# Designing a minibinder against the toxin CcdB

The binder covers a patch of the toxin CcdB from Sphingopyxis that spans several strands, the neighbouring loops and a little of one helix. Nonpolar side chains fill the middle of this surface, with acidic residues along one edge. The binder is an 86-residue helical miniprotein. All structures and verdicts on binding here come from computed predictions of the interface, not from measurement.

Target sequence: MAQLDVFRTDEGEYLLDFQSDTLDHYNTRFVIPLVSPDHGPKLAERLNPVFAIDDEPMALYTQFALTVPVADLKYFVTSLSDQHYLVMSALDMLISGY

Starting binder: SDEAKRARAQAYMEKARAILKEKNPDVLLVLGAYNQAAQLAVALKDRKMYQEVKKATEDTIAKQNVDPDVANFHRTMLRLIAKGFN

The predicted pose of the binder on its target:
């Protein structure tokens, strides 16, 4: 698994794997949930970018980042590596407020 | 340290209770504080604390008449957090 890969759990949750590739040897991953904006809290413009995942709009809820066991990252869905700047901008907003 | 984590979890729960006493509480801040306390409960391997935070979350959802989609979102976040007990 690589940074910016999107996985789905057995329960159907979508998680963006944000942990650096240089840290792949740990049994946990730092992840950010992806949820349909129709089914989540109000979006903040730069903090919660929206991506097309399986042809559905999915908002990145950056402020709800968490650590999960690697075993729960079961089903590879896609990679957001081609949209790296938007993800990094959201994290920059969370950390620094710019 | 476990002592520092426990104190921080208590601080989040106190913050949530203080916000709920306000005339127009910012419920999103309350639910966010519960999320943080739940993550600390998992880090402490404290299932009892996690269940207390989960109960507080459900009580707040009911009392504040939280939108069903937002309520389901926060329940999902708690479920994801609980995976850390495995």
């Amino acid at each position: 698994m690589a940074q910016l890969d999107v996985f789905r759990t057995d329960e159907g949750e979508y998680l963006l794997d944000f942990q650096s590739d240089t840290l792949d040897h740990y049994n946990t991953r730092f992840v950010i949930p992806l949820v349909s904006p129709d089914h989540g809290p109000k979006l903040a413009e730069r903090l919660n970018p929206v991506f097309a995942i399986d042809d559905e709009p999915m908002a990145l809820y950056t402020q709800f980042a968490l650590t999960v066991p690697v075993a729960d990252l079961k089903y590879f869905v896609t990679s957001l590596s081609d949209q790296h700047y938007l993800v990094m901008s959201a994290l920059d907003m969370l950390i620094s407020g710019y | 340290s476990d002592e520092a984590k426990r104190a921080r979890a208590q601080a989040y729960m106190e913050k949530a209770r203080a916000i709920l006493k306000e005339k127009n509480p910012d419920v999103l801040l309350v639910l966010g504080a519960y999320n943080q306390a739940a993550q600390l409960a998992v880090a402490l391997k404290d299932r009892k604390m996690y269940q207390e935070v989960k109960k507080a979350t459900e009580d707040t959802i009911a009392k504040q008449n939280v939108d069903p989609d937002v309520a389901n979102f926060h329940r999902t976040m708690l479920r994801l957090i609980a995976k850390g007990f495995n």

At the outset, the binder lays helix 4 across the patch, with some support from helix 2. Every change is made in the binder, and each variant is compared with the current lead, which is initially the starting design.

## D69R and K83R

Now, when it comes to D69R with K83R, predicted binding gets much worse. These positions lie toward opposite ends of helix 4. The binder's Asp69 hydrogen-bonds to and rests against target His39, while its Lys83 forms salt bridges with target Glu11 and Asp72. The variant has no reliable modelled pose. Reversing the charge at 69 is the more drastic change, but this pair cannot assign blame.

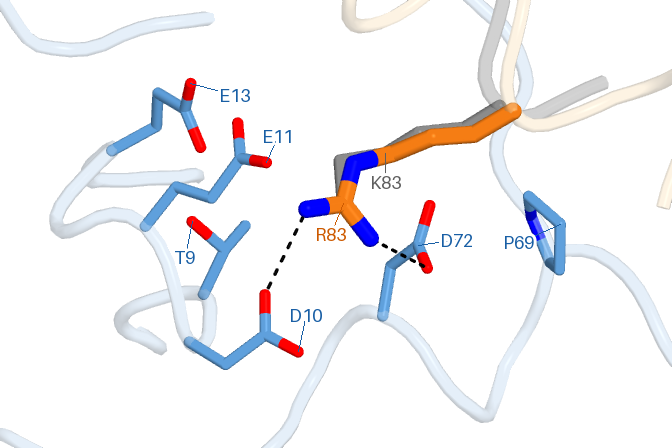
K83R near target Glu11, Glu13, Pro69 and Asp72, with the old side chain gray, the new one orange and target residues blue. Each close-up shows one of several predicted models, with close polar atoms joined by dashes; the description keeps to bonds found in a majority of the models.

## T76V and M77F

Incorporating T76V and M77F is predicted to reduce affinity sharply. Midway along helix 4, the binder's Thr76 lies against target Glu13, and its Met77 against target Pro33 and Phe64. With both replaced, the binder finds no convincing placement. Valine removes a hydroxyl beside an acid, and phenylalanine puts a rigid ring where a flexible chain fitted; either could be responsible.

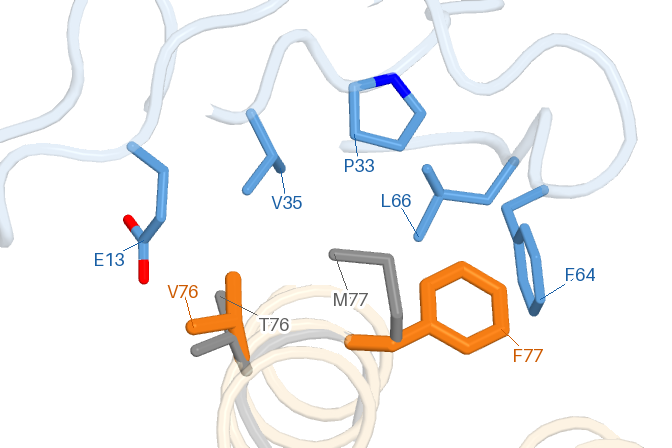
T76V and M77F with target Glu13, Pro33, Val35 and Phe64.

## L28Y and H74F

The L28Y and H74F changes seem to hurt predicted binding. In helix 2, the binder's Leu28 has no consistent partner, whereas Tyr28 reaches target Pro41 and Phe64 and hydrogen-bonds to Gln63. In helix 4, Phe74 touches target Phe64 just as His74 does.

Elsewhere, binder Lys83 picks up target Pro69, but binder Phe73 loses target Gly40 and binder Met77 loses target Phe64. The new rings may gain their contacts by disturbing existing packing.

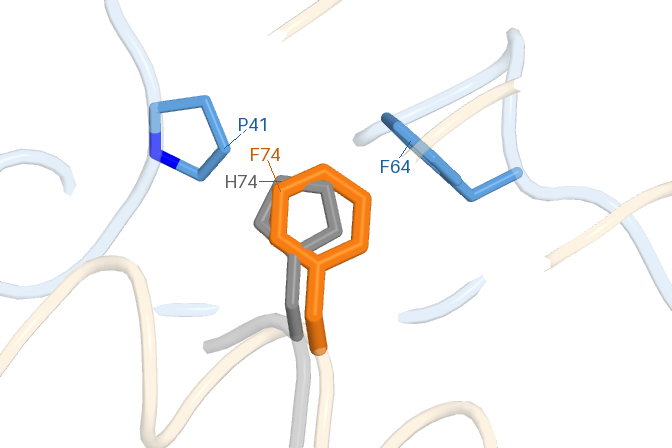
H74F beside target Pro41 and Phe64.

## F73L

With F73L, modelled binding gets far worse. The binder's Phe73, on helix 4, nestles among target Val35, Gly40, Pro41, Tyr61 and Phe64. With leucine there, no dependable pose emerges. Leucine is also hydrophobic, so the site probably needs the size and flat face of the ring.

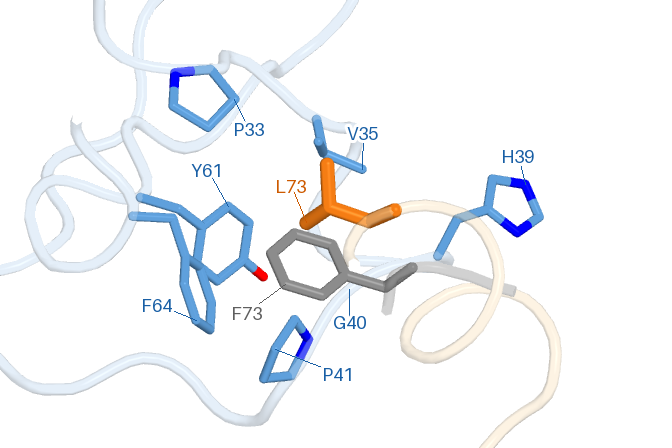
F73L among target Val35, Gly40, Pro41, Tyr61 and Phe64.

## D69Y

Incorporating D69Y is expected to reduce affinity greatly. The binder loses the short carboxylate that hydrogen-bonds to the target's loop residue His39, and its placement becomes uncertain. A bulky, neutral ring probably cannot reproduce that geometry, a reading that also fits the earlier variant containing the long Arg69.

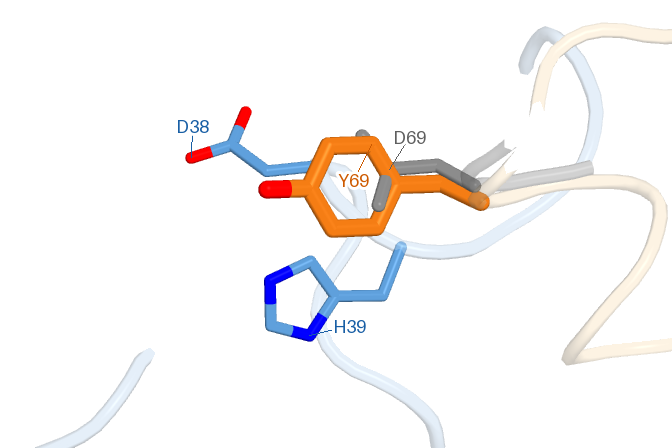
D69Y next to target Asp38 and His39.

## K83Y

The K83Y change seems to hurt predicted binding badly. Tyrosine cannot replace the salt bridges from binder Lys83 to target Glu11 and Asp72, and the complex is no longer modelled with confidence. Lost charge, added bulk or both could explain this.

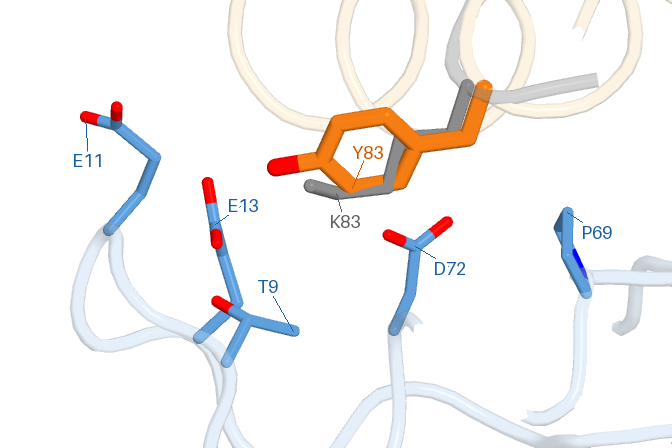
K83Y near target Glu11, Pro69 and Asp72.

## L80M and K83E

When it comes to L80M with K83E, computed binding gets much worse. The binder's Leu80, a turn before Lys83, lies on the target's strand residues Glu13 and Leu15. The variant yields no trustworthy pose. Glutamate at 83 would face target Glu11 and Asp72, so repulsion is a plausible cause, though the methionine's effect cannot be separated out.

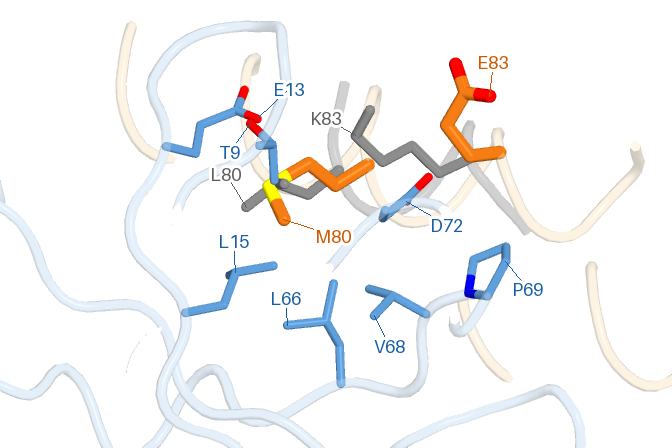
L80M and K83E with target Glu13, Leu15, Pro69 and Asp72.

## L80F

Incorporating L80F is predicted to cut affinity steeply. Where the binder's leucine fits against target Glu13 and Leu15, phenylalanine leaves it without a settled position. This spot may lack room for a ring, even a suitably nonpolar one.

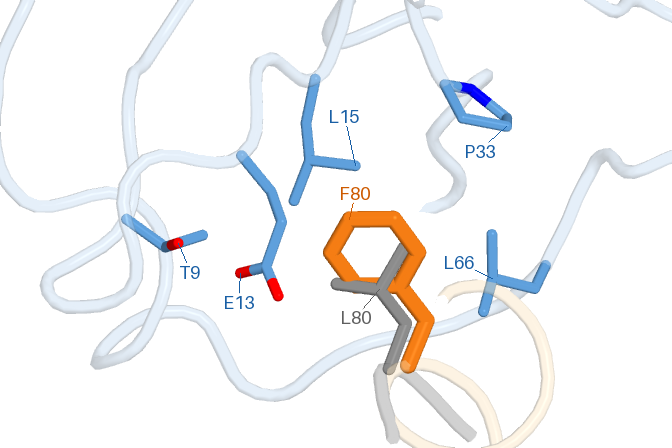
L80F beside target Glu13, Leu15 and Leu66.

## K83Q

The K83Q change seems to do serious harm to modelled binding. Binder Gln83 rests on target Pro69 and Asp72, but the salt bridges to Glu11 and Asp72 are gone. Meanwhile, binder Gln39 gains contact with target Leu66, and binder Leu80 loses target Leu15. Glutamine is fairly long and polar but neutral, which suggests that the positive charge itself matters.

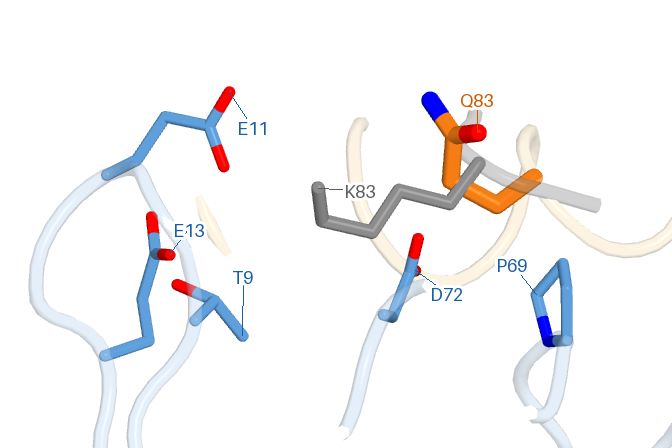
K83Q near target Glu11, Pro69 and Asp72.

## L28D and K55S

Now, when it comes to L28D with K55S, predicted binding gets better. Binder Asp28 just grazes target Pro41 and Lys42, where leucine made no lasting contact. Position 55, in helix 3, has no regular target partner as either lysine or serine. An acid near target Lys42 may be electrostatically favorable, but neither change is tested alone.

Binder Gln39 again gains target Leu66, and binder Leu80 again loses target Leu15. The same shifts accompany K83Q, so the contacts do not clearly explain the gain. This variant becomes the current lead, and both changes carry forward.

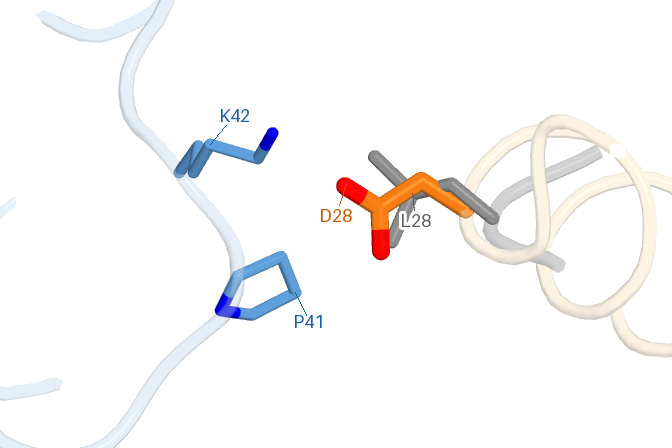
L28D near target Pro41 and Lys42.

## Q39E

Incorporating Q39E is expected to reduce affinity. In the current lead, Gln39 on binder helix 2 hydrogen-bonds to the backbone of target Ala65 and leans on Leu66. Glutamate only brushes Ala65. It has nearly the same shape but lacks the amide's hydrogen-bond donor, and its charge may be poorly suited to lying beside a leucine.

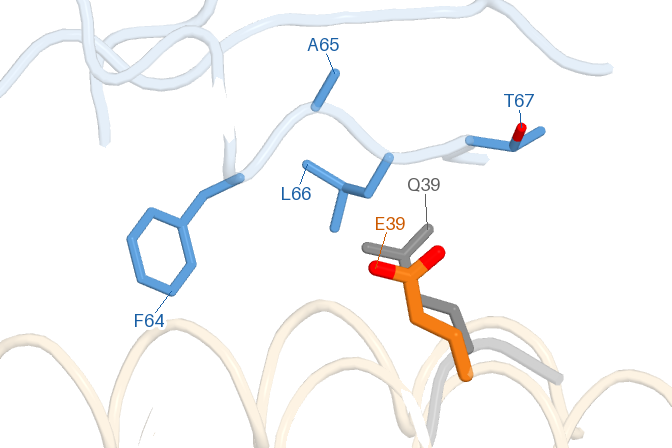
Q39E beside target Ala65 and Leu66.

## D28S and L80R

The D28S and L80R changes seem to hurt predicted binding severely. They remove binder Asp28's faint contact with target Pro41 and Lys42 and replace the Leu80 that lies on target Glu13. No credible pose results. Arginine might look like a natural partner for Glu13, but it may be too large here, as phenylalanine appears to be. Losing Asp28 could also contribute.

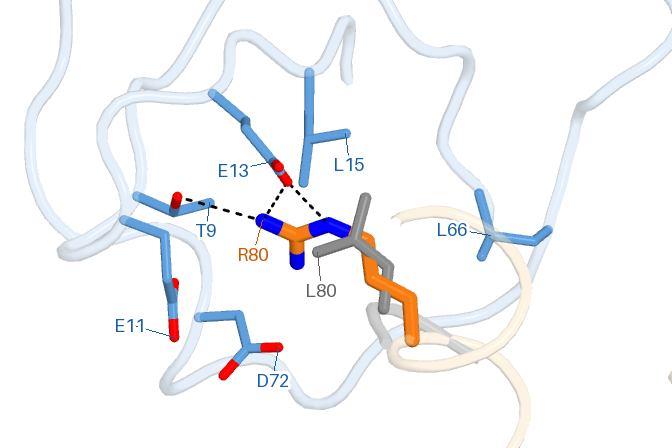
L80R among target Glu11, Glu13, Leu15 and Asp72.

## G32W

As for G32W, modelled binding gets better. Gly32, on binder helix 2, has no side chain and scarcely meets target Phe64. Tryptophan lies against target Gln63 and Phe64 and hydrogen-bonds to the Gln63 backbone. Its indole offers both a broad face and an NH donor, and it seems to fill vacant space without displacing other contacts. G32W joins L28D and K55S in the current lead.

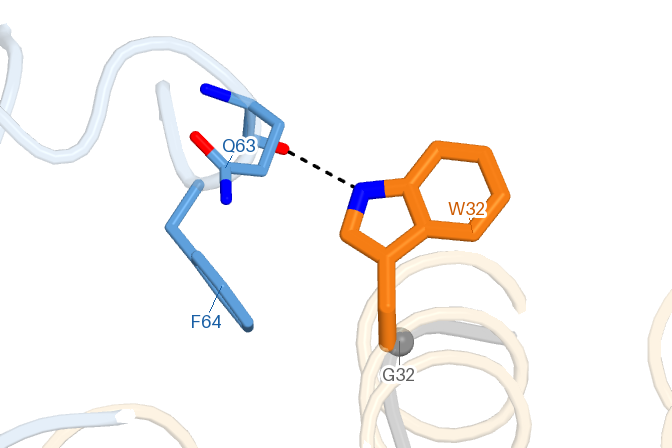
G32W against target Gln63 and Phe64.

## T76R

Incorporating T76R is predicted to leave affinity about the same. Binder Arg76 keeps threonine's contact with target Glu13 and adds a salt bridge to it, but binder Arg79 loses its own bridge to that glutamate. One arginine apparently just takes over from another. The current lead keeps Thr76.

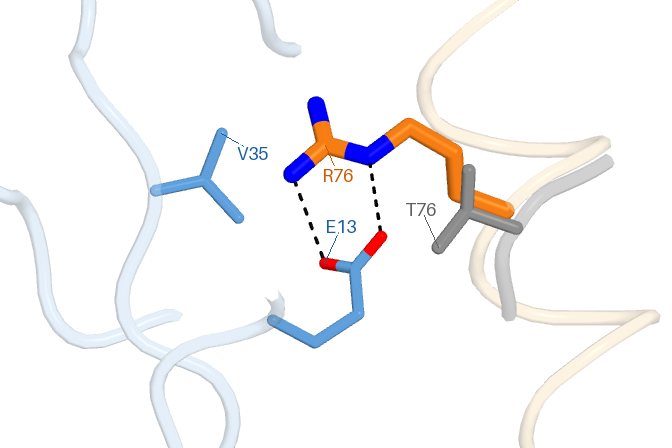
T76R near target Glu13 and Val35.

## N35L and F73V

The N35L and F73V changes seem to hurt computed binding heavily. The binder's Asn35, in helix 2, touches target Phe64, while its Phe73 fills the nonpolar site lined by that same residue. The variant cannot be placed reliably. Valine is smaller still than the leucine tried at 73, so lost packing there could be enough, leaving the effect of N35L unknown.

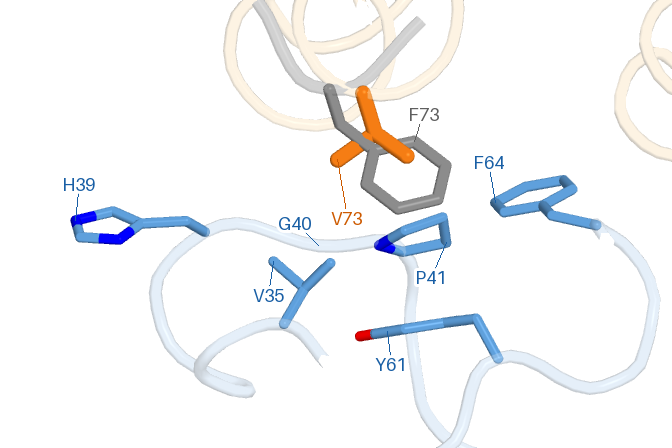
F73V among target Val35, Pro41, Tyr61 and Phe64.

## K83R

When it comes to K83R alone, predicted binding stays roughly where it was. Like lysine, binder Arg83 rests on target Pro69 and Asp72 and forms a salt bridge with Asp72, although the bridge to Glu11 is lost. Keeping the charge appears sufficient. This points to D69R as the likely culprit in the earlier pairing, though the lead has since changed. Lys83 stays.

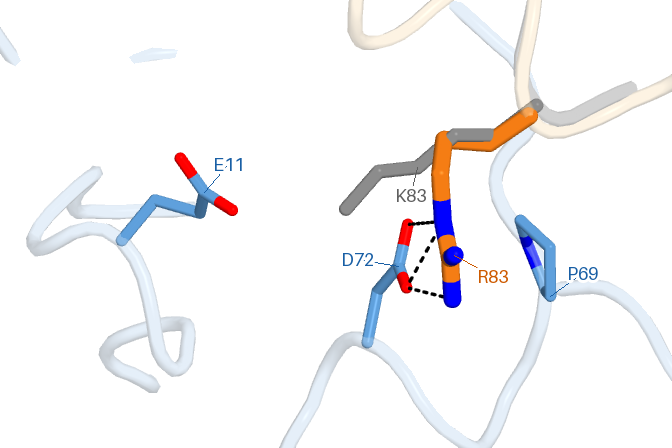
K83R with target Glu11, Pro69 and Asp72.

## Q39R and K83Q

Incorporating Q39R and K83Q is expected to lower affinity greatly. Binder Arg39 preserves the hydrogen bond to the backbone of target Ala65 but loses contact with Leu66. Binder Gln83 touches only target Pro69, with no salt bridges. K83Q alone was very costly in the starting design, so it may account for much of this drop.

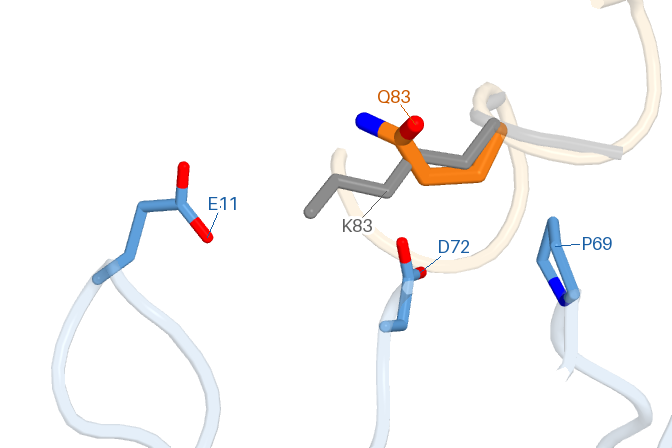
K83Q beside target Glu11, Pro69 and Asp72.

## The resulting design

The best design carries L28D, G32W and K55S. It has a confidently modelled interface and is predicted to bind far better than the starting design.

Final binder: SDEAKRARAQAYMEKARAILKEKNPDVDLVLWAYNQAAQLAVALKDRKMYQEVKSATEDTIAKQNVDPDVANFHRTMLRLIAKGFN

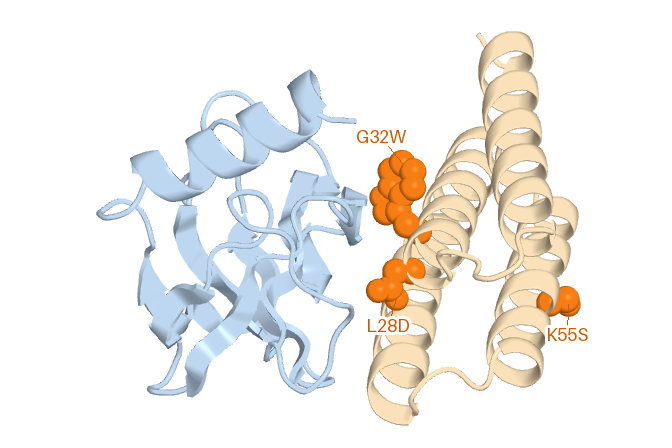
The whole final complex, with the target pale blue, the binder pale orange and side chains that differ from the start as orange spheres.

## What this target wants from a binder

The predictions favor an aromatic ring at binder position 73, seated among target Val35, Pro41, Tyr61 and Phe64. Binder Asn35, Val70, His74 and Met77 pack around this nonpolar centre, though none is tested alone. From helix 2, the models favor tryptophan at 32, against target Gln63 and Phe64, and glutamine at 39, reaching target Ala65 and Leu66.

At one end of helix 4, they favor the short acid Asp69 beside target His39. At the other, they favor lysine or arginine at 83, facing target Asp72 and Glu11. Near target Glu13, binder Leu80 supplies compact packing and Arg79 a salt bridge, while another arginine at 76 adds no clear predicted benefit. Asp28 and Ser55 are favored as a pair.

The predictions argue against smaller aliphatic side chains at 73, bulky ones at 69 or 80, an acid at 39, and loss of the positive charge at 83. They reward added bulk where there appears to be room, as at 32, but not when the new contacts come with losses in the central packing.